Target, a bacterial nucleotide-binding universal stress protein of the UspA family: MIPKYGTLLYATDLTVNAAHAFRHAVAVARCHDARIVVLHVLPEVEPAMLNYISTVMGEDKLARFELEHKDEVADQIRLRLHQFAKEELADRPEDLEKIAGIEVHHGNAVARILEASDRIDADLIVVGSHGKGRLKYAFLGSVAEKLLRKSHRPVLVVPLND

Starting design, a 64-residue minibinder: NMTKEERREMIKKVERVIKAVEKRIREIRKENKNGDIDFEIIILILELLLEELKEILQELKDMQ

Predicted complex (target, then binder):
């Protein structure tokens, strides 16, 4: 049976080149009448550093700090992603209806992307080949490389144009 | 109900943690030559934590 692509997970790095990878996700969604969930994964401070800080700040105060600031940053990034999608789809605004959700999570990018793909039962994961300002020396960015190795779902890797 | 000696030890401990955070911020900035937004977010979080730590330090010093 030829697979049907109904749900796409687009994981973005919030770079200027994100538009290129996003447009490929939209093209696939148009062809398959698919919905797109947009995802960004925010980094965290290393656990060793947080543990060290907790020895003087206390676990309760640090936990409240993390909760408050993680939510605030995630909300701002969610708004930025919504505005990005509106701008990229301005020529055909009805494509915004294909955006089923915008998610921002904290942690390891590969882990959060794989978890999200399983939760939404994604038919395809869409990513760029590299992130902004990263990997001069690598053929693929570390996120794309690890997704290709670990995912049991198809992954579309969109090369960055020079 | 902290003794003078306990307060002095905590002040030193907070100062050491502050220096470690400041060092980590400098290391991340050196690594982030290309202005990666993810690195900038970590730096921002660390700077906010540093503000909290400096407030704790000042409170301990004011107890004298």

The site includes a target loop, P43 to E46, and a largely helical stretch from M49 to R80. The binder's first helix lies against target M49, Y52, I53 and V56, while its second runs from the loop to target M57, F65 and H69. Every structure and binding outcome here comes from computer modelling, not measurement.

Substitutions always refer to the binder. Each mutant is compared with the parent sequence, the best design so far, and is carried forward only if it improves on it.

Will the target be bound less tightly after R8Q, A20I and K61L? Binder A20 rests on target Y52; the other two have no steady contact.

Prediction: No, about equally tightly. I20 also reaches target M49, but two contacts lapse elsewhere, perhaps offsetting the gain.

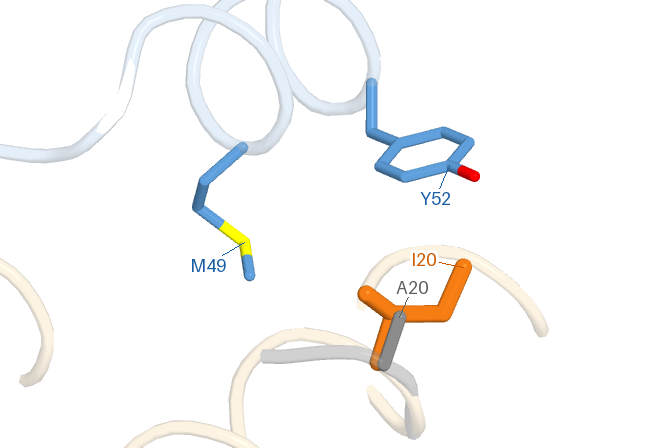
A20I beside target M49 and Y52, with the old side chain gray, the new one orange and target residues blue. Only one of the repeated predictions is pictured each time, with dashes for its possible hydrogen bonds; the text follows the consensus of the predictions, so the two can differ.

Are V14F, G35E and L53F favourable for binding? Binder V14 touches target V56, L53 touches target I53 and M57, and G35 lies in a loop without steady contact.

Prediction: No, strongly unfavourable. F14 keeps target V56 and F53 adds it, but binder E52 and I56 lose target M57. Two bulky rings may crowd this patch, though losing the flexible glycine could also matter.

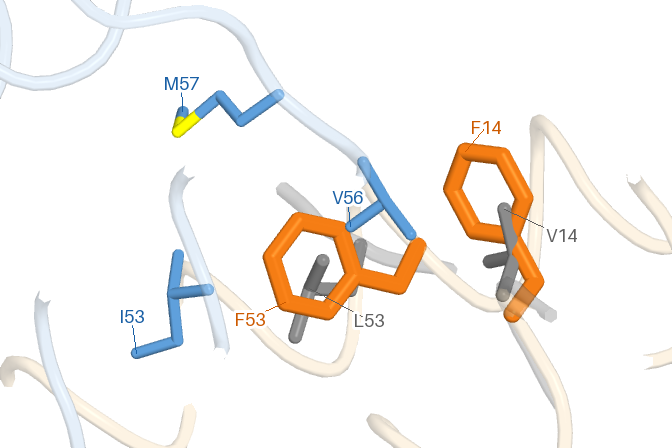
L53F and V14F with target I53, V56 and M57.

Is binding worse or better with I45M and L49F? Binder I45 meets target V45 and F65, and L49 meets target I53, M57 and F65.

Prediction: Better, and this becomes the parent sequence. F49 keeps those partners and adds target L50, L62 and E66, while M45 shifts to target E66 and H69. The ring probably fills a hydrophobic hollow more fully, although either substitution could contribute.

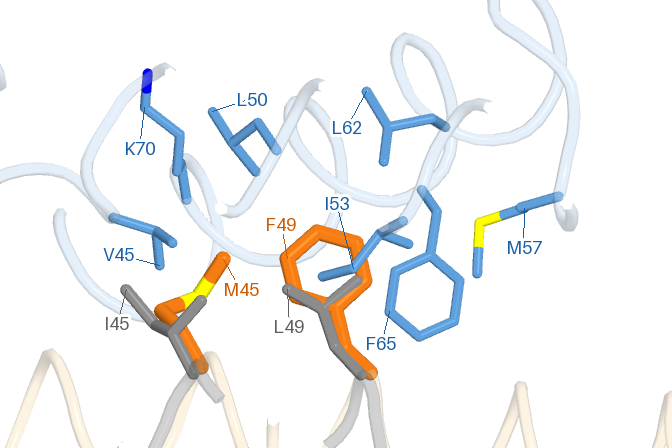
L49F and I45M with target V45, L50, I53, M57, L62, F65 and K70.

Does a mutant with A20I, R29K and I37V bind better than the parent sequence? Binder A20 touches target Y52, I37 touches target L14, and R29 has no steady partner.

Prediction: No, they are on par. I20 again adds target M49, while the shorter V37 only grazes target L14, I77 and R80. Small gains and losses may cancel.

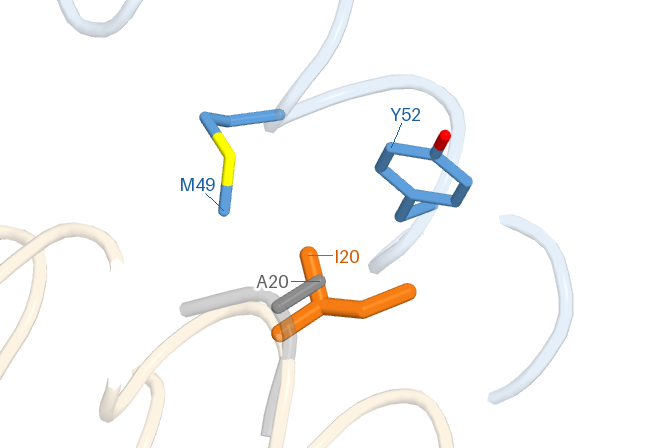
A20I with target M49 and Y52.

Will L44K loosen binding? Binder L44 only brushes target V73.

Prediction: No, binding is about as tight. K44 brushes target Q76 instead, suggesting a position peripheral enough to accept a charge.

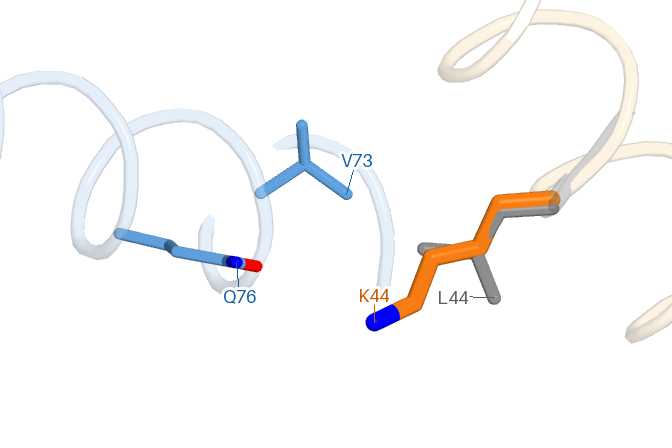
L44K with target V73 and Q76.

Would you call I41L and I42V favourable? Binder I41 contacts target L42 and V73, and I42 lies along target P43, E44 and V45.

Prediction: No, unfavourable. L41 trades target L42 for I77, and V42 retains only target P43. Thinner packing against the loop is a plausible cause, but neither substitution is tested alone.

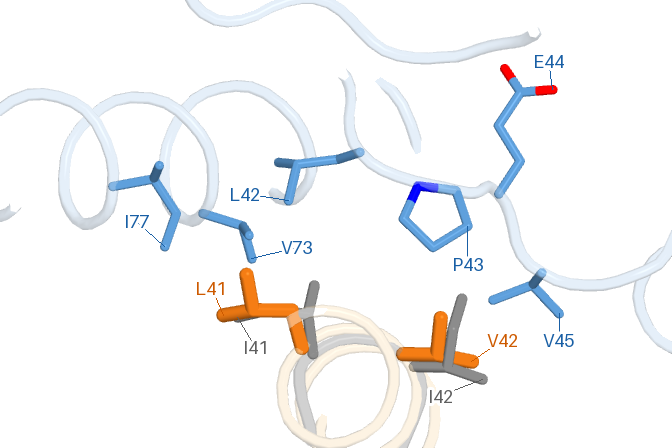
I41L and I42V with target L42, P43, E44, V45, V73 and I77.

Do R24Q and L44I make binding worse or better? Binder R24 forms a salt bridge with target E46 and leans on target M49, while L44 grazes target V73.

Prediction: Neither; essentially unchanged. Q24 keeps target M49 without the bridge, and I44 has no steady contact. The charge pair seems dispensable, perhaps because water competes for both partners.

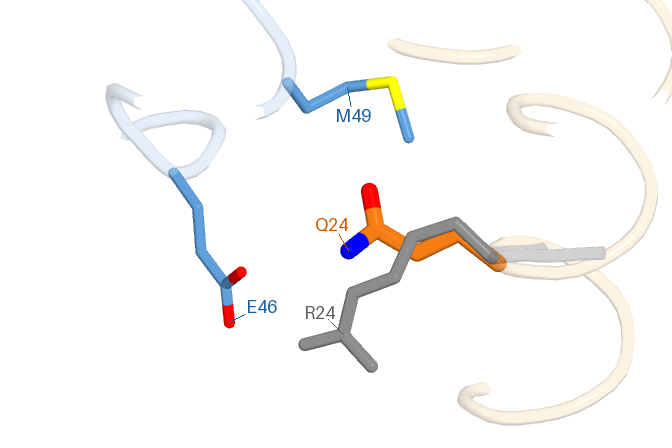
R24Q with target E46 and M49.

Is the L48F mutant a better binder than the parent sequence? Binder L48 sits against target F65 and H69.

Prediction: Yes, and it becomes the parent sequence. F48 has the same partners, but its flat face probably covers their rings better. Binder L53 and I56 also settle against target V56, with I56 leaving target M57.

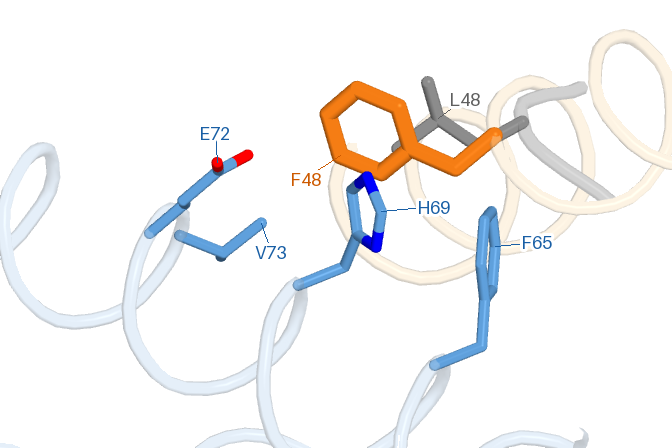
L48F with target F65, H69, E72 and V73.

Will the target be held less tightly after I42W? In this parent sequence, binder I42 touches target P43 and E44.

Prediction: Yes, far less tightly. W42 moves to target V45 and E46, while binder L46 loses target V45 and binder L53 and I56 lose target V56. Tryptophan seems too large here, disturbing packing further along the helix.

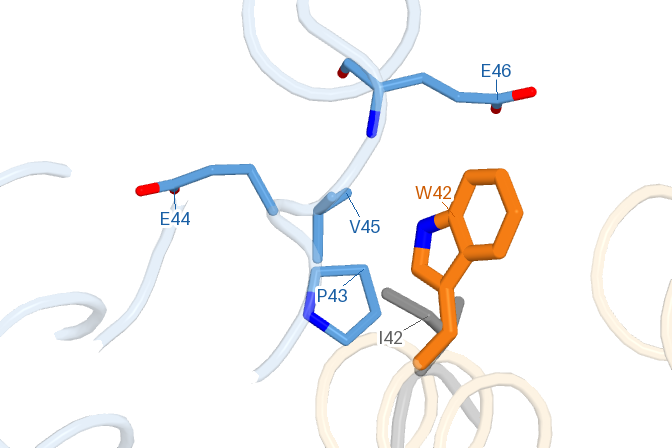
I42W with target P43, E44, V45 and E46.

Do K13L and D38V favour binding? Binder K13 lies on target T55 and V56 and hydrogen-bonds to the T55 backbone. Binder D38 touches target P43, hydrogen-bonds to target H40, and packs and forms a salt bridge with target K132.

Prediction: No, they are unfavourable. L13 keeps its packing and V38 keeps target P43, but neither side chain can make the polar bonds. Their loss probably outweighs a new salt bridge between binder E40 and target R80.

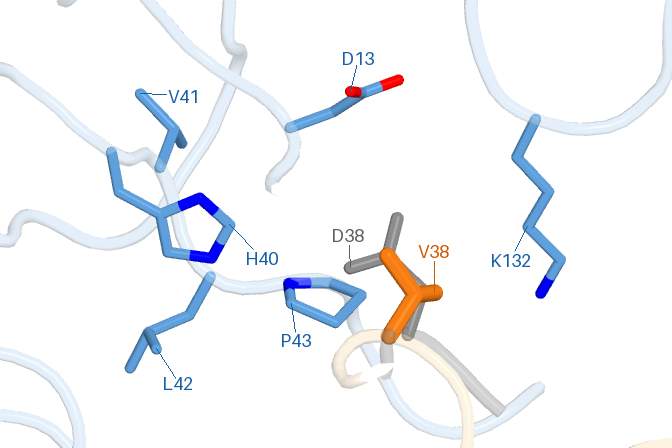
D38V with target D13, H40, V41, L42, P43 and K132.

Is binding worse or better with A20V, F39L and I42L? Binder A20 touches target Y52, I42 touches target P43 and E44, and F39 has no steady contact.

Prediction: Better, and all three pass into the parent sequence. V20 adds target M49, L42 moves onto target V45, and L39 still has no steady partner. Leucine may fit the loop better, since reaching target M49 brought no net gain in the A20I mutants, but the credit cannot be divided.

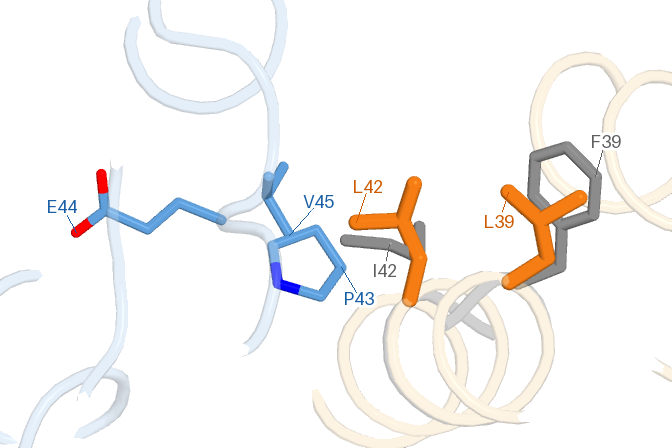
I42L and F39L with target P43, E44 and V45.

Does a mutant with V17F and I41F outdo the parent sequence? Binder V17 nestles among target Y52, I53 and V56, and I41 meets target L42, V73 and I77.

Prediction: No, it is a much poorer binder. F41 adds target Q76, but both F17 and binder V21 lose target I53. A ring may wedge apart surfaces that already fit.

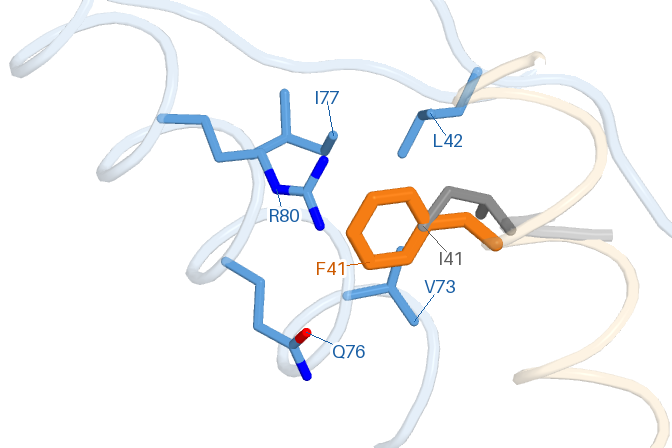
I41F with target L42, V73, Q76, I77 and R80.

Will binding be weaker after V21I, D38V and M45S? Binder V21 touches target I53, D38 bonds to target H40 and touches target P43, and M45 lies across target H69 and K70.

Prediction: Yes, far weaker. I21 keeps its partner, V38 only skims target D13 and P43, and S45 hydrogen-bonds to target H69 but cannot reach K70. That new bond probably does not repay the lost packing and the lost bond to target H40.

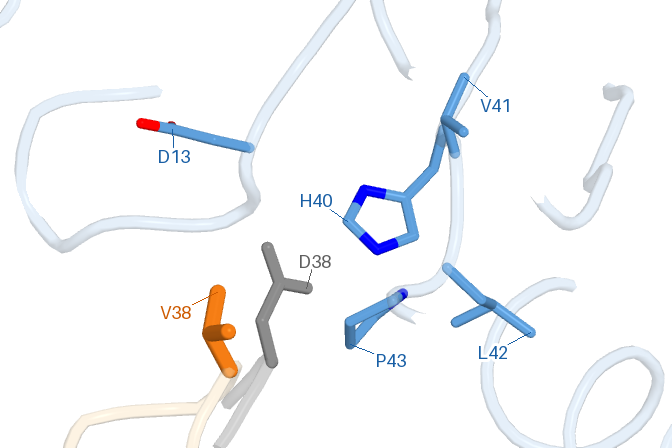
D38V with target D13, H40, V41, L42 and P43.

Is F48I a favourable change? Binder F48 covers target F65 and H69.

Prediction: No, unfavourable. I48 touches the same pair, but binder I41 loses target I77 and binder F49 loses target M57. With leucine and isoleucine both trailing phenylalanine, the aromatic face appears to matter.

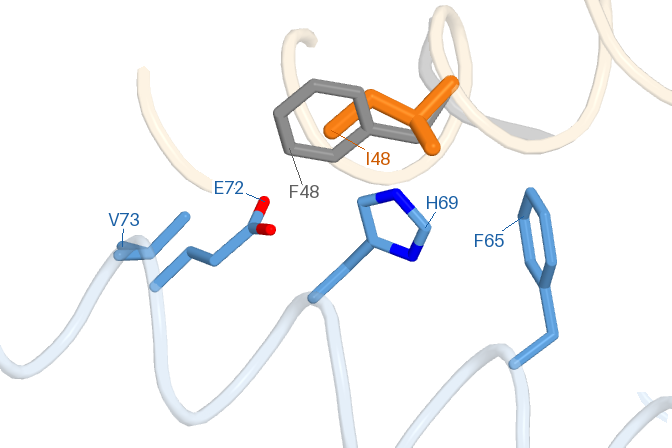
F48I with target F65, H69, E72 and V73.

Which way does binding move with F49L and E52Q? Binder F49 contacts target L50, I53, M57, L62, F65 and E66. Binder E52 rests on target K61 and F65, forming a salt bridge with the lysine.

Prediction: It gets worse. L49 reaches only target I53, M57 and F65, and Q52 adds target M57 but has no charge for the bridge. An underfilled hollow, the lost charge pair or both could be responsible.

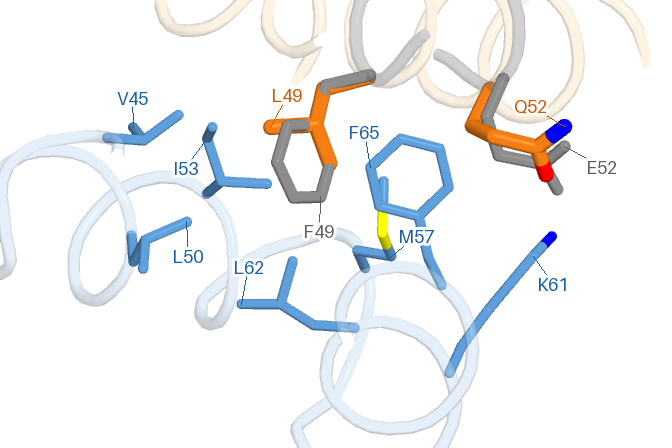
F49L and E52Q with target V45, L50, I53, M57, K61, L62 and F65.

Is a mutant with I37D and D38L better than the parent sequence? Binder I37 lies against target L14, I77 and R80, while D38 bonds to target H40 and touches target P43.

Prediction: No, it binds much more poorly. D37 forms a salt bridge with target R80 but gives up its packing, and L38 keeps only target P43. The order seems important: hydrophobic at binder position 37, polar at 38.

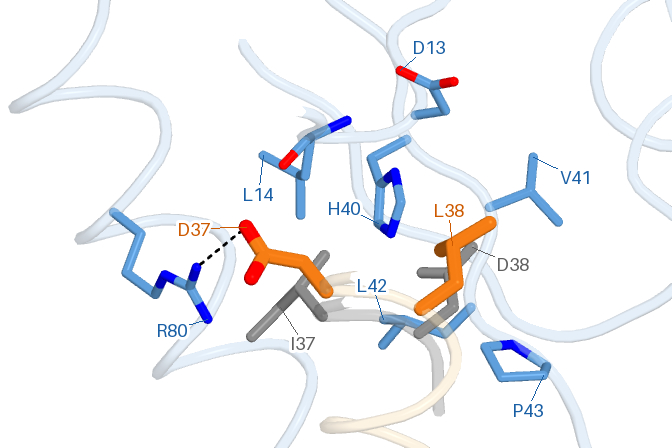
D38L and I37D with target D13, L14, H40, V41, L42, P43 and R80.

Will the target be bound less tightly after R24V and L53I? Binder R24 pairs with target E46 and touches target M49, and L53 touches target V56.

Prediction: Yes, far less tightly. The mutant cannot be placed reliably, so contacts offer no explanation. Because R24Q was tolerated, the lost bridge alone is an unlikely cause; both new side chains branch close to the backbone, which may strain the helices.

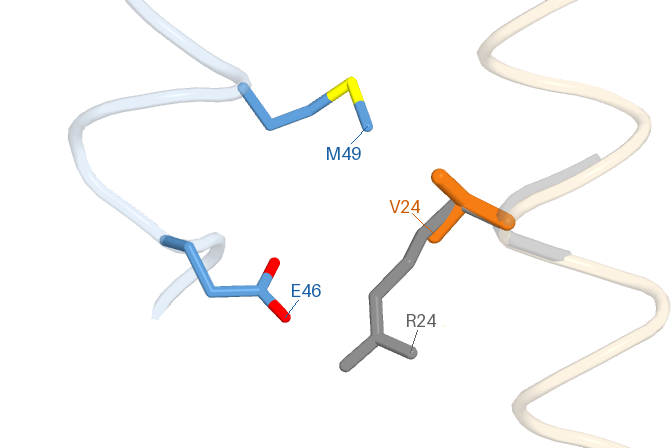
R24V, laid onto the parent's pose, with target E46 and M49.

Does E31S favour binding? Binder E31 has no steady target contact.

Prediction: It is neutral, neither helpful nor harmful. S31 makes no steady contact either, so the interface probably depends little on this position.

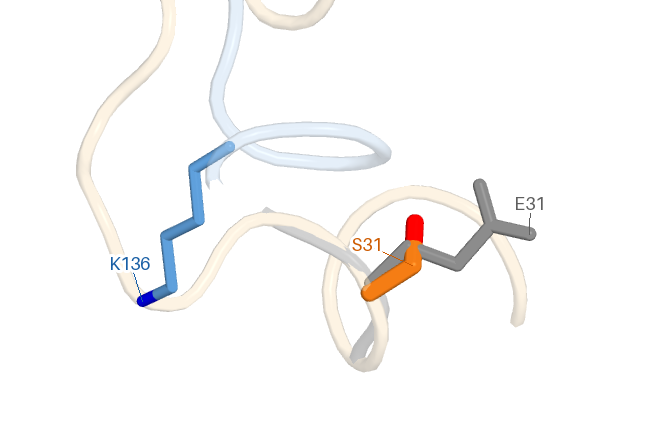
E31S with target K136.

Is binding worse or better with I37E, D38W and L53K? Binder I37 touches target L14, I77 and R80, D38 engages target H40 and P43, and L53 touches target V56.

Prediction: Much worse, with no dependable model of the complex. Plausibly, two charges now face hydrophobic surfaces while a bulky ring displaces a hydrogen-bonding group.

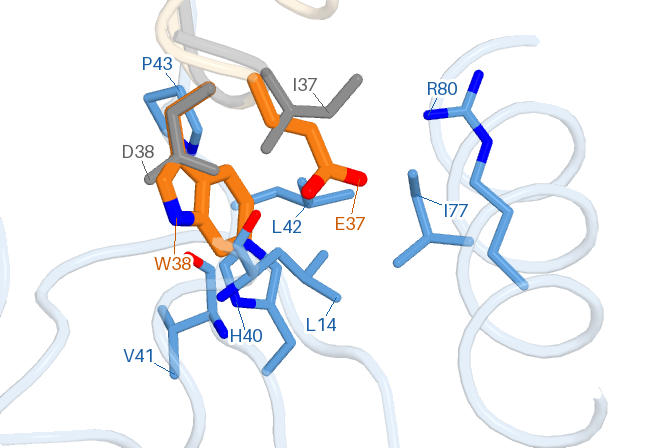
D38W and I37E, laid onto the parent's pose, with target L14, H40, V41, L42, P43, I77 and R80.

The best design overall carries A20V, F39L, I42L, I45M, L48F and L49F. It is predicted to bind far better than the starting design, and its interface is modelled with confidence.

Final design: NMTKEERREMIKKVERVIKVVEKRIREIRKENKNGDIDLEILILMLEFFLEELKEILQELKDMQ

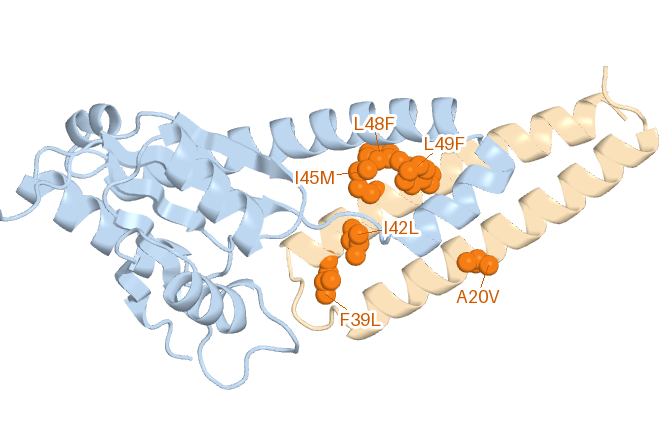
The final complex, target pale blue and binder pale orange, with side chains that differ from the start as orange spheres.

For this target, the predictions favour an aromatic core on the binder's second helix: F48 against target F65 and H69, and F49 in the hollow lined by target L50, I53, M57, L62 and F65. The evidence is cleanest for F48, which is tested alone. Around them, the favoured side chains are aliphatic: binder I37 and I41 near target I77, L42 on target V45, M45 along target H69, and L53 on target V56. On the first helix, valines at 14, 17, 20 and 21 suit the ridge of target M49, Y52, I53 and V56.

The predictions also favour keeping binder D38 for target H40 and, more tentatively, K13 for the target T55 backbone and E52 for target K61, although all three were replaced only alongside other changes. Binder positions 31 and 44 look permissive, and 24 accepts glutamine. They disfavour tryptophan at binder position 42 and, on the evidence of combined substitutions, rings at 14, 17, 41 or 53, charges at 37 or 53, and hydrophobic replacements for D38.